# Mutations in a minibinder against protocatechuate 4,5-dioxygenase

The target was the beta subunit of bacterial protocatechuate 4,5-dioxygenase.

Target sequence: MAKIIGGIGTSHIPTIMHVFDEKTNVGPYWEPFNEGIKPLRKWMKDNKPDVCIIVYNDHGSNFSLKNVIPFGIGIADEYLPADEGYGRRPVPTFKGDATLSAHIAEHFNEKEFDVAFSFELDVDHGFSVPASIMFGEDCQEWPCKFIPLYVGVVQYPQPKGNRCYNLGKAIREAIDSFPEDITVAIVGTGGLSHQLQGPRAGLINQDYDRKWLDGLVNDPESIKDISLTELIRETGSEGAEAIMWLVMRGAMDKEVNEVHRFMHTPVSNTNYSLTILENKK

Starting binder sequence: MREAAKRFIRDVTERSVARLQELLRAEGFSEEDLAQFGRDLRLTVKYSNLPYTRAALDAADSEEADMRALRAFRDMMTALVNHNVENIARNR

The predicted pose of the binder on its target:
Amino acid sequence: MAKIIGGIGTSHIPTIMHVFDEKTNVGPYWEPFNEGIKPLRKWMKDNKPDVCIIVYNDHGSNFSLKNVIPFGIGIADEYLPADEGYGRRPVPTFKGDATLSAHIAEHFNEKEFDVAFSFELDVDHGFSVPASIMFGEDCQEWPCKFIPLYVGVVQYPQPKGNRCYNLGKAIREAIDSFPEDITVAIVGTGGLSHQLQGPRAGLINQDYDRKWLDGLVNDPESIKDISLTELIRETGSEGAEAIMWLVMRGAMDKEVNEVHRFMHTPVSNTNYSLTILENKK
Amino acid sequence: MREAAKRFIRDVTERSVARLQELLRAEGFSEEDLAQFGRDLRLTVKYSNLPYTRAALDAADSEEADMRALRAFRDMMTALVNHNVENIARNR
Repeated sequence: MAKIIGGIGTSHIPTIMHVFDEKTNVGPYWEPFNEGIKPLRKWMKDNKPDVCIIVYNDHGSNFSLKNVIPFGIGIADEYLPADEGYGRRPVPTFKGDATLSAHIAEHFNEKEFDVAFSFELDVDHGFSVPASIMFGEDCQEWPCKFIPLYVGVVQYPQPKGNRCYNLGKAIREAIDSFPEDITVAIVGTGGLSHQLQGPRAGLINQDYDRKWLDGLVNDPESIKDISLTELIRETGSEGAEAIMWLVMRGAMDKEVNEVHRFMHTPVSNTNYSLTILENKK
Repeated sequence: MREAAKRFIRDVTERSVARLQELLRAEGFSEEDLAQFGRDLRLTVKYSNLPYTRAALDAADSEEADMRALRAFRDMMTALVNHNVENIARNR
């Protein structure tokens, strides 16, 4: 039977994409960020998940106002980096696991989740930046297969945190019932606090982010029902992306060990945040 | 996007970077750090603030609407600089 071996939370900031691709994340400014992500890269090297499920939002490359969906899953053998208007990222093609994706999709239907199925999907920086954070900016071949799990956080009305948490539970059930002996890491992306547009551009709320992440790790029931209005008020418009970490958390056991945490400001106007969770025995 | 709007956006961006660096220099950051903060702000503008402003300009149906979008960009950049200074200084 397949099993989830870890849950990761990580911001997915687009400016990091360009710094990684240009190899300009050097010097004292970047050193704390580069050091802070090394334990995640080590965890990936040590644990070698067969599949990474990456929970992300698309920024208009594949999903538009013509078809606003709350959730989507990629069901393909491969995914290309999207062209977000600046050419495709110069990173390898992401290999998929269409068999596992189809099993999860069937389980979503059985549990009455309405999830869009994408048999062809290009993935934007919300997906591909976390991959580079996990495996390196110089990666020439990804060491695992991937499943993109889309959450529609950029367009009102967004899914609620509780719904995202319950979707994570459904993913866990699907993985635990999959008859192949493969290991899966689930990755929640985006956030934490930041706002890049409007009169509050540059907003960061590190104190709120710490409390929220403590709640995610130690008492997810206490934070899954926090309203999007509160998240946006306290953490900025892009702070709403934190609900994608609830998908990851719902797929983990109630009690977890946090084996690494890293928070870093001021990279790219975001409180860059990172957690690595393992299930307790 | 018209040449005058492009010039306005470029000028506001360059003044915003210079202002950020001036304020952080007063906080005692090195010239190497200031260069990195400026680069990060330019990237943020290029990949976030400019596309947002371009969409507003593309939707504008009058000279008055154009000017509203450009003033909103300037005001947004002012907020972004002030928050960056606060966030960076707080995390020194």

All structures and effects on binding were computed, and are presumably reasonable estimates rather than measurements.

## 1. Positions 49, 80 and 83

The first candidate combined N to Y at position 49, L to N at position 80 and H to Y at position 83, and was predicted to bind far worse than the starting design. On binder helix 2, Y49 gave up a hydrogen bond to the backbone of target L196. On helix 3, N80 and Y83 both lost their hydrogen bonds and packing with target A201. New bonds to target N269 apparently did not compensate, though no single mutation could be blamed. The starting sequence remained the working design.

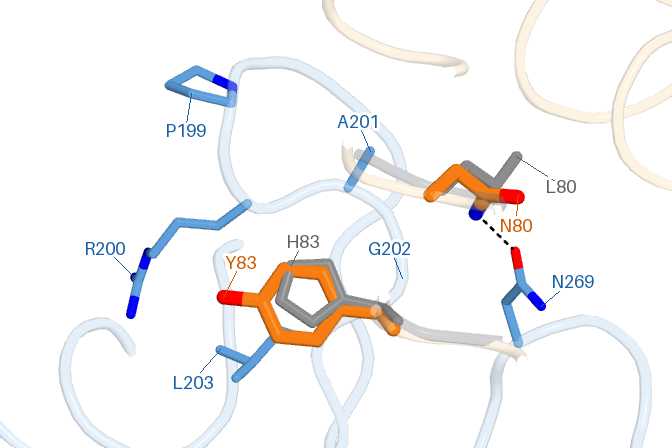
H to Y at position 83 and L to N at position 80, with old side chains gray, new ones orange and target residues, including A201 and N269, blue. Only one of the repeated predictions is pictured each time, with dashes for its possible hydrogen bonds; the description keeps to bonds found in a majority of the models.

## 2. Positions 37, 47 and 51

With F to Y at position 37, Y to N at position 47 and P to L at position 51, all on helix 2, predicted affinity was lower. Binder Y37 added contact with target P266, while L51 made no lasting contact. N47 hydrogen-bonded to target H18 and Y86 but no longer lay against them as the tyrosine had, a plausible cost that was not tested separately.

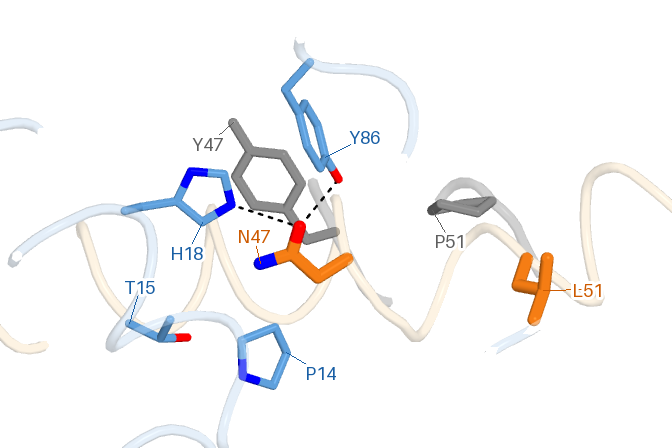
Y to N at position 47 and P to L at position 51, with target P14, H18 and Y86.

## 3. Position 36

Mutating Q to K at position 36 gave a candidate inferior by the score. The glutamine on helix 2 had rested against target Y29, which lysine only grazed, and hydrogen bonds from binder D40 and T44 to target S268 and N269 disappeared. A flexible, charged side chain seemed poorly matched to this aromatic surface.

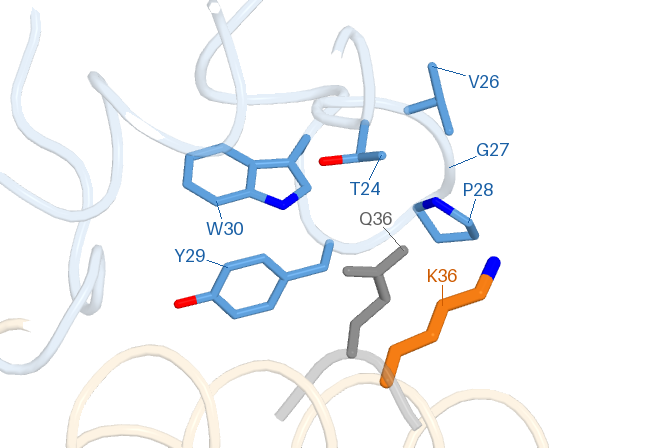
Q to K at position 36, with target P28, Y29 and W30.

## 4. Position 36

A candidate with Q to W at position 36 was predicted to bind better. Where glutamine had touched only Y29 on the target, tryptophan reached V19, T24, Y29 and W30. Its broad ring probably covered this largely hydrophobic patch as neither glutamine nor lysine could. This became the working design.

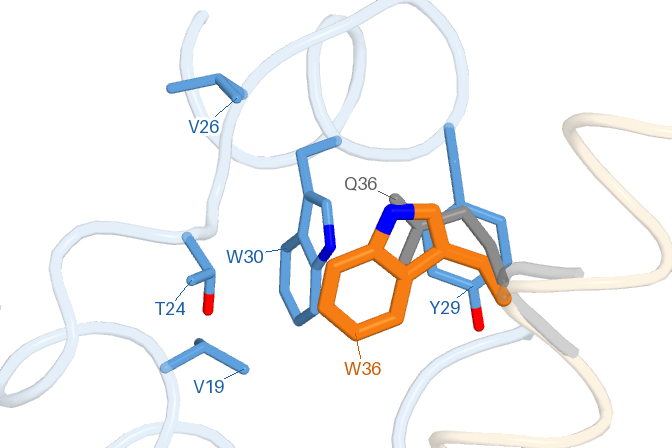
Q to W at position 36, with target V19, T24, Y29 and W30.

## 5. Position 83

Changing H to N at position 83 lowered predicted affinity. Asparagine preserved the hydrogen bond to the backbone of target A201 and the contact with G202, but did not reach R200. The histidine ring may therefore have contributed useful packing in addition to its hydrogen bond.

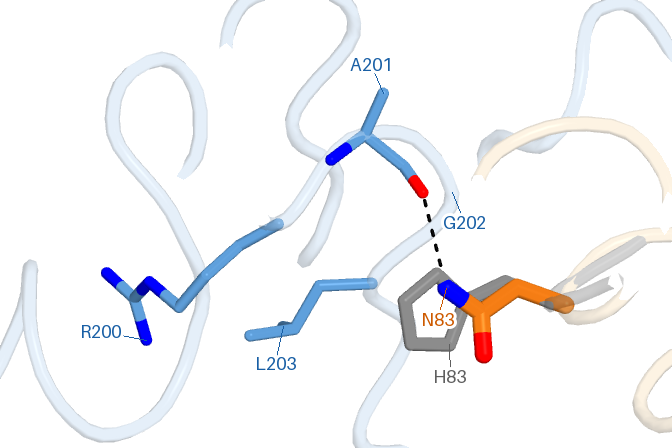
H to N at position 83, with target R200, A201 and G202.

## 6. Position 84

The mutation N to D at position 84 left the binder inferior by the score. Asparagine on helix 3 had sat against target N269, whereas aspartate scarcely met it. Binder W36 also shifted from target V19 and T24 toward V26, G27 and P28, so the cost may not have been purely local.

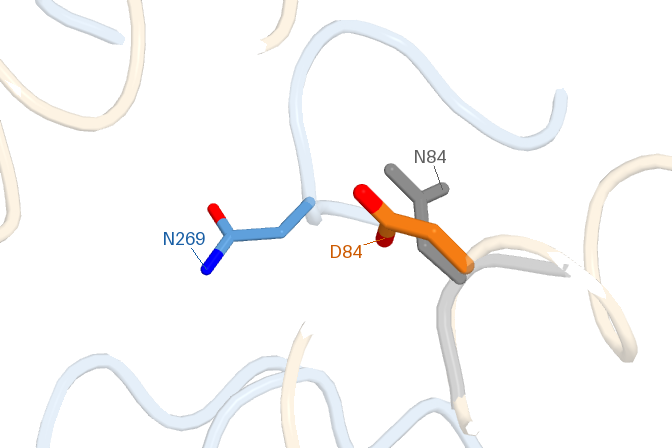
N to D at position 84, with target N269.

## 7. Positions 48, 79 and 84

This candidate carried S to H at position 48, A to M at position 79 and N to H at position 84, and was predicted to bind worse. Binder H48 reached target P14 but lost the hydrogen bonds that serine had made with Q197, and neighbouring binder Y47 lost its bond to target H18. Position 79 stayed at the margin of the interface. Binder H84 gained bonds to target P266 and N269, suggesting that losses on helix 2 outweighed gains on helix 3.

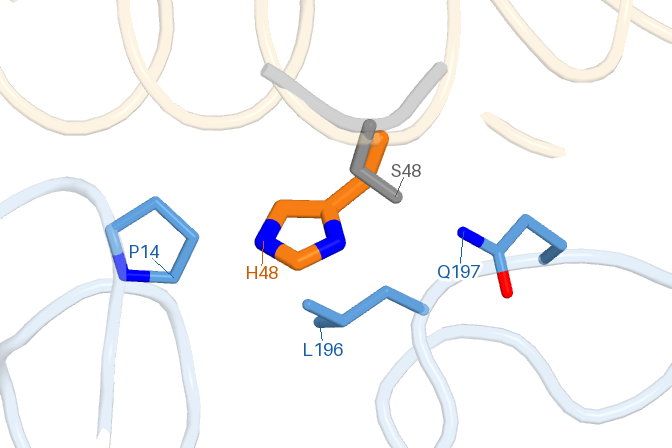
S to H at position 48, with target P14, L196 and Q197.

## 8. Positions 32, 84 and 91

Together, E to P at position 32, N to F at position 84 and N to Y at position 91 gave lower predicted affinity. Binder F84 added contact with target P266, and Y91 spread across target I204, Q206 and T265. Binder P32, however, lost the glutamate's contact with target P28. Proline can also disturb a helix, but its effect could not be separated from that of the two aromatic residues.

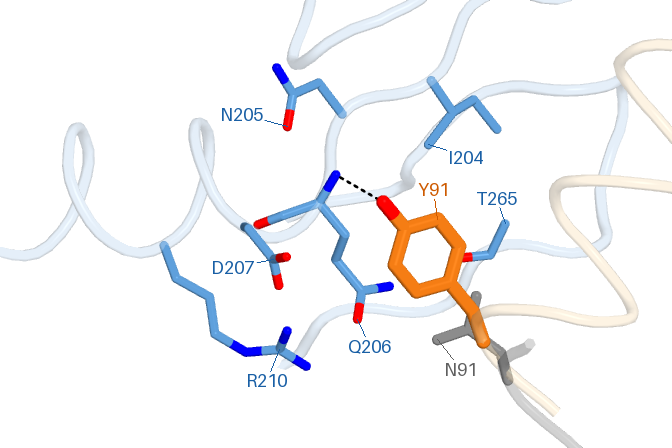
N to Y at position 91, with target I204, Q206 and T265.

## 9. Position 80

After the single mutation L to W at position 80, predicted affinity was far lower. Leucine had fitted against target A201 and N269. Tryptophan kept both, reached G202 and S268, and formed a backbone hydrogen bond with A201, so its contacts did not explain the decline. Binder Y47 did lose touch with target P14 and M17, perhaps because the bulky ring altered how the binder was seated.

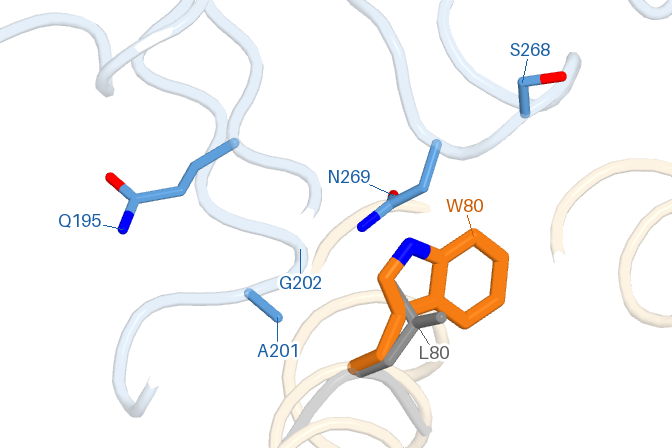
L to W at position 80, with target A201, G202, S268 and N269.

## 10. Position 49

Exchanging N to Q at position 49 left predicted affinity essentially unchanged. Both amides hydrogen-bonded to the backbone of target L196, so the extra length seemed to be tolerated without benefit. The working design kept N49.

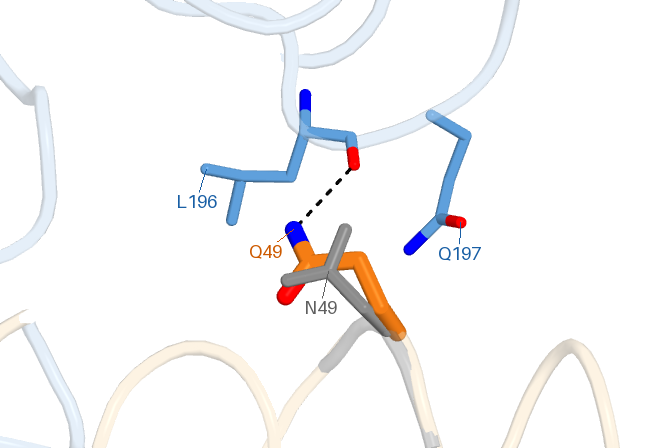
N to Q at position 49, with target L196 and Q197.

## 11. Positions 46, 82 and 84

The combination of K to H at position 46, N to D at position 82 and N to D at position 84 was superior by the score. Binder H46 stayed against target Y86 and exchanged a hydrogen bond with that residue for one to the backbone of target E84. Binder D82 made no lasting contact, while D84 now hydrogen-bonded to target N269. Elsewhere, binder R39 formed a salt bridge with target E22.

Because D84 alone had lowered predicted affinity, the gain presumably depended on one or both of its companions. All three mutations joined W36 in the working design.

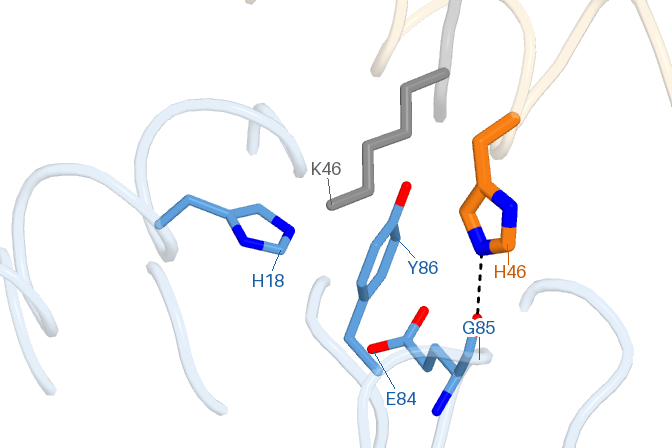
K to H at position 46, with target E84, G85 and Y86.

## 12. Positions 37, 39 and 84

A candidate bearing F to D at position 37, R to Q at position 39 and D to L at position 84 was predicted to bind far worse. It could not be placed reliably on the target, so its new contacts were unknown. The mutations removed the ring lying against target Y29, the charge paired with target E22 and the hydrogen-bond partner of target N269, any of which might have mattered.

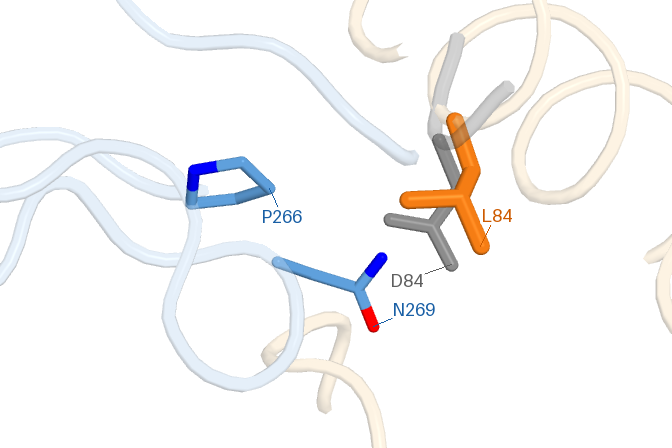
D to L at position 84, overlaid on the working design's pose, with target P266 and N269.

## 13. Position 36

Reverting W to Q at position 36 lowered predicted affinity. Glutamine retained contact with target Y29 and hydrogen-bonded to W30, but no longer reached T15 or V19. In agreement with candidate 4, broad nonpolar coverage appeared to be worth more here than a polar bond.

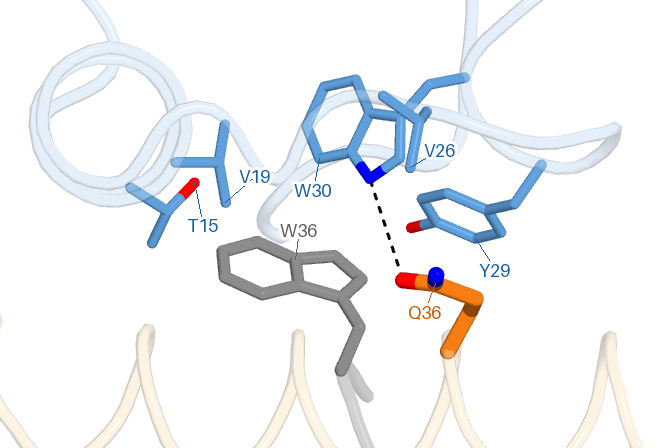
W to Q at position 36, with target T15, V19, Y29 and W30.

## 14. Position 66

With D to E at position 66, the binder was inferior by the score. Neither residue at this helix 3 position made persistent contact with the target. Binder Y47 lost its packing against target Y86, but the contacts offered no direct link to the mutation.

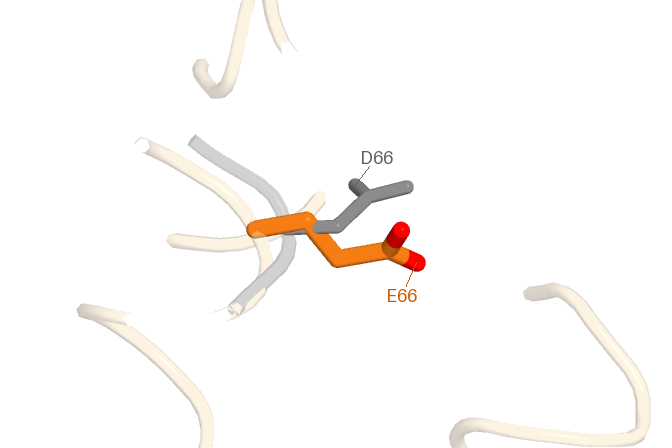
D to E at position 66, with no target residue near enough to be drawn.

## The resulting design and the target's preferences

Candidate 11 was the best design overall and was predicted to bind better than the start, in a confidently modelled pose. It carried Q to W at position 36, K to H at position 46, and N to D at positions 82 and 84.

Final binder sequence: MREAAKRFIRDVTERSVARLQELLRAEGFSEEDLAWFGRDLRLTVHYSNLPYTRAALDAADSEEADMRALRAFRDMMTALVDHDVENIARNR

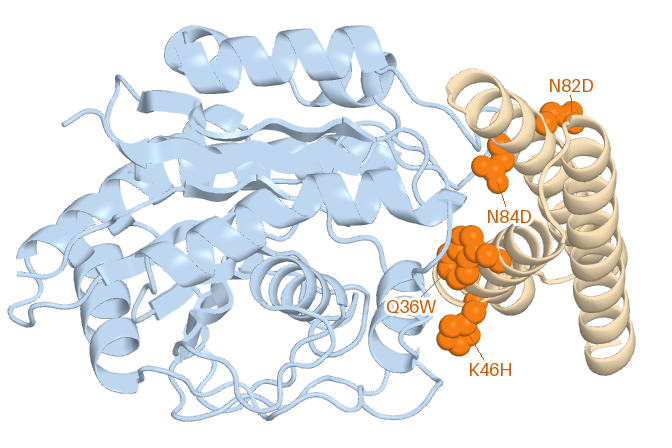
The final complex, with the target pale blue, the binder pale orange and the mutated side chains as orange spheres.

On helix 2, the predictions most clearly favored a large aromatic residue at position 36, where tryptophan covered target V19, Y29 and W30 and outperformed glutamine and lysine. Either amide served at position 49. Evidence from combined mutations more tentatively supported rings at positions 46 and 47 against target Y86, a small polar residue at 48 beside target Q197, and retention of F37 and R39 opposite target Y29 and E22.

On helix 3, the predictions favored a medium-sized hydrophobic leucine at position 80 and histidine at 83, both along the target loop containing A201. Aspartate at 84 was favored only in the company of H46 and D82. The predictions argued against tryptophan at 80, against shrinking H83 to asparagine, and against assuming that extra contacts help or that a conservative mutation away from the interface is harmless.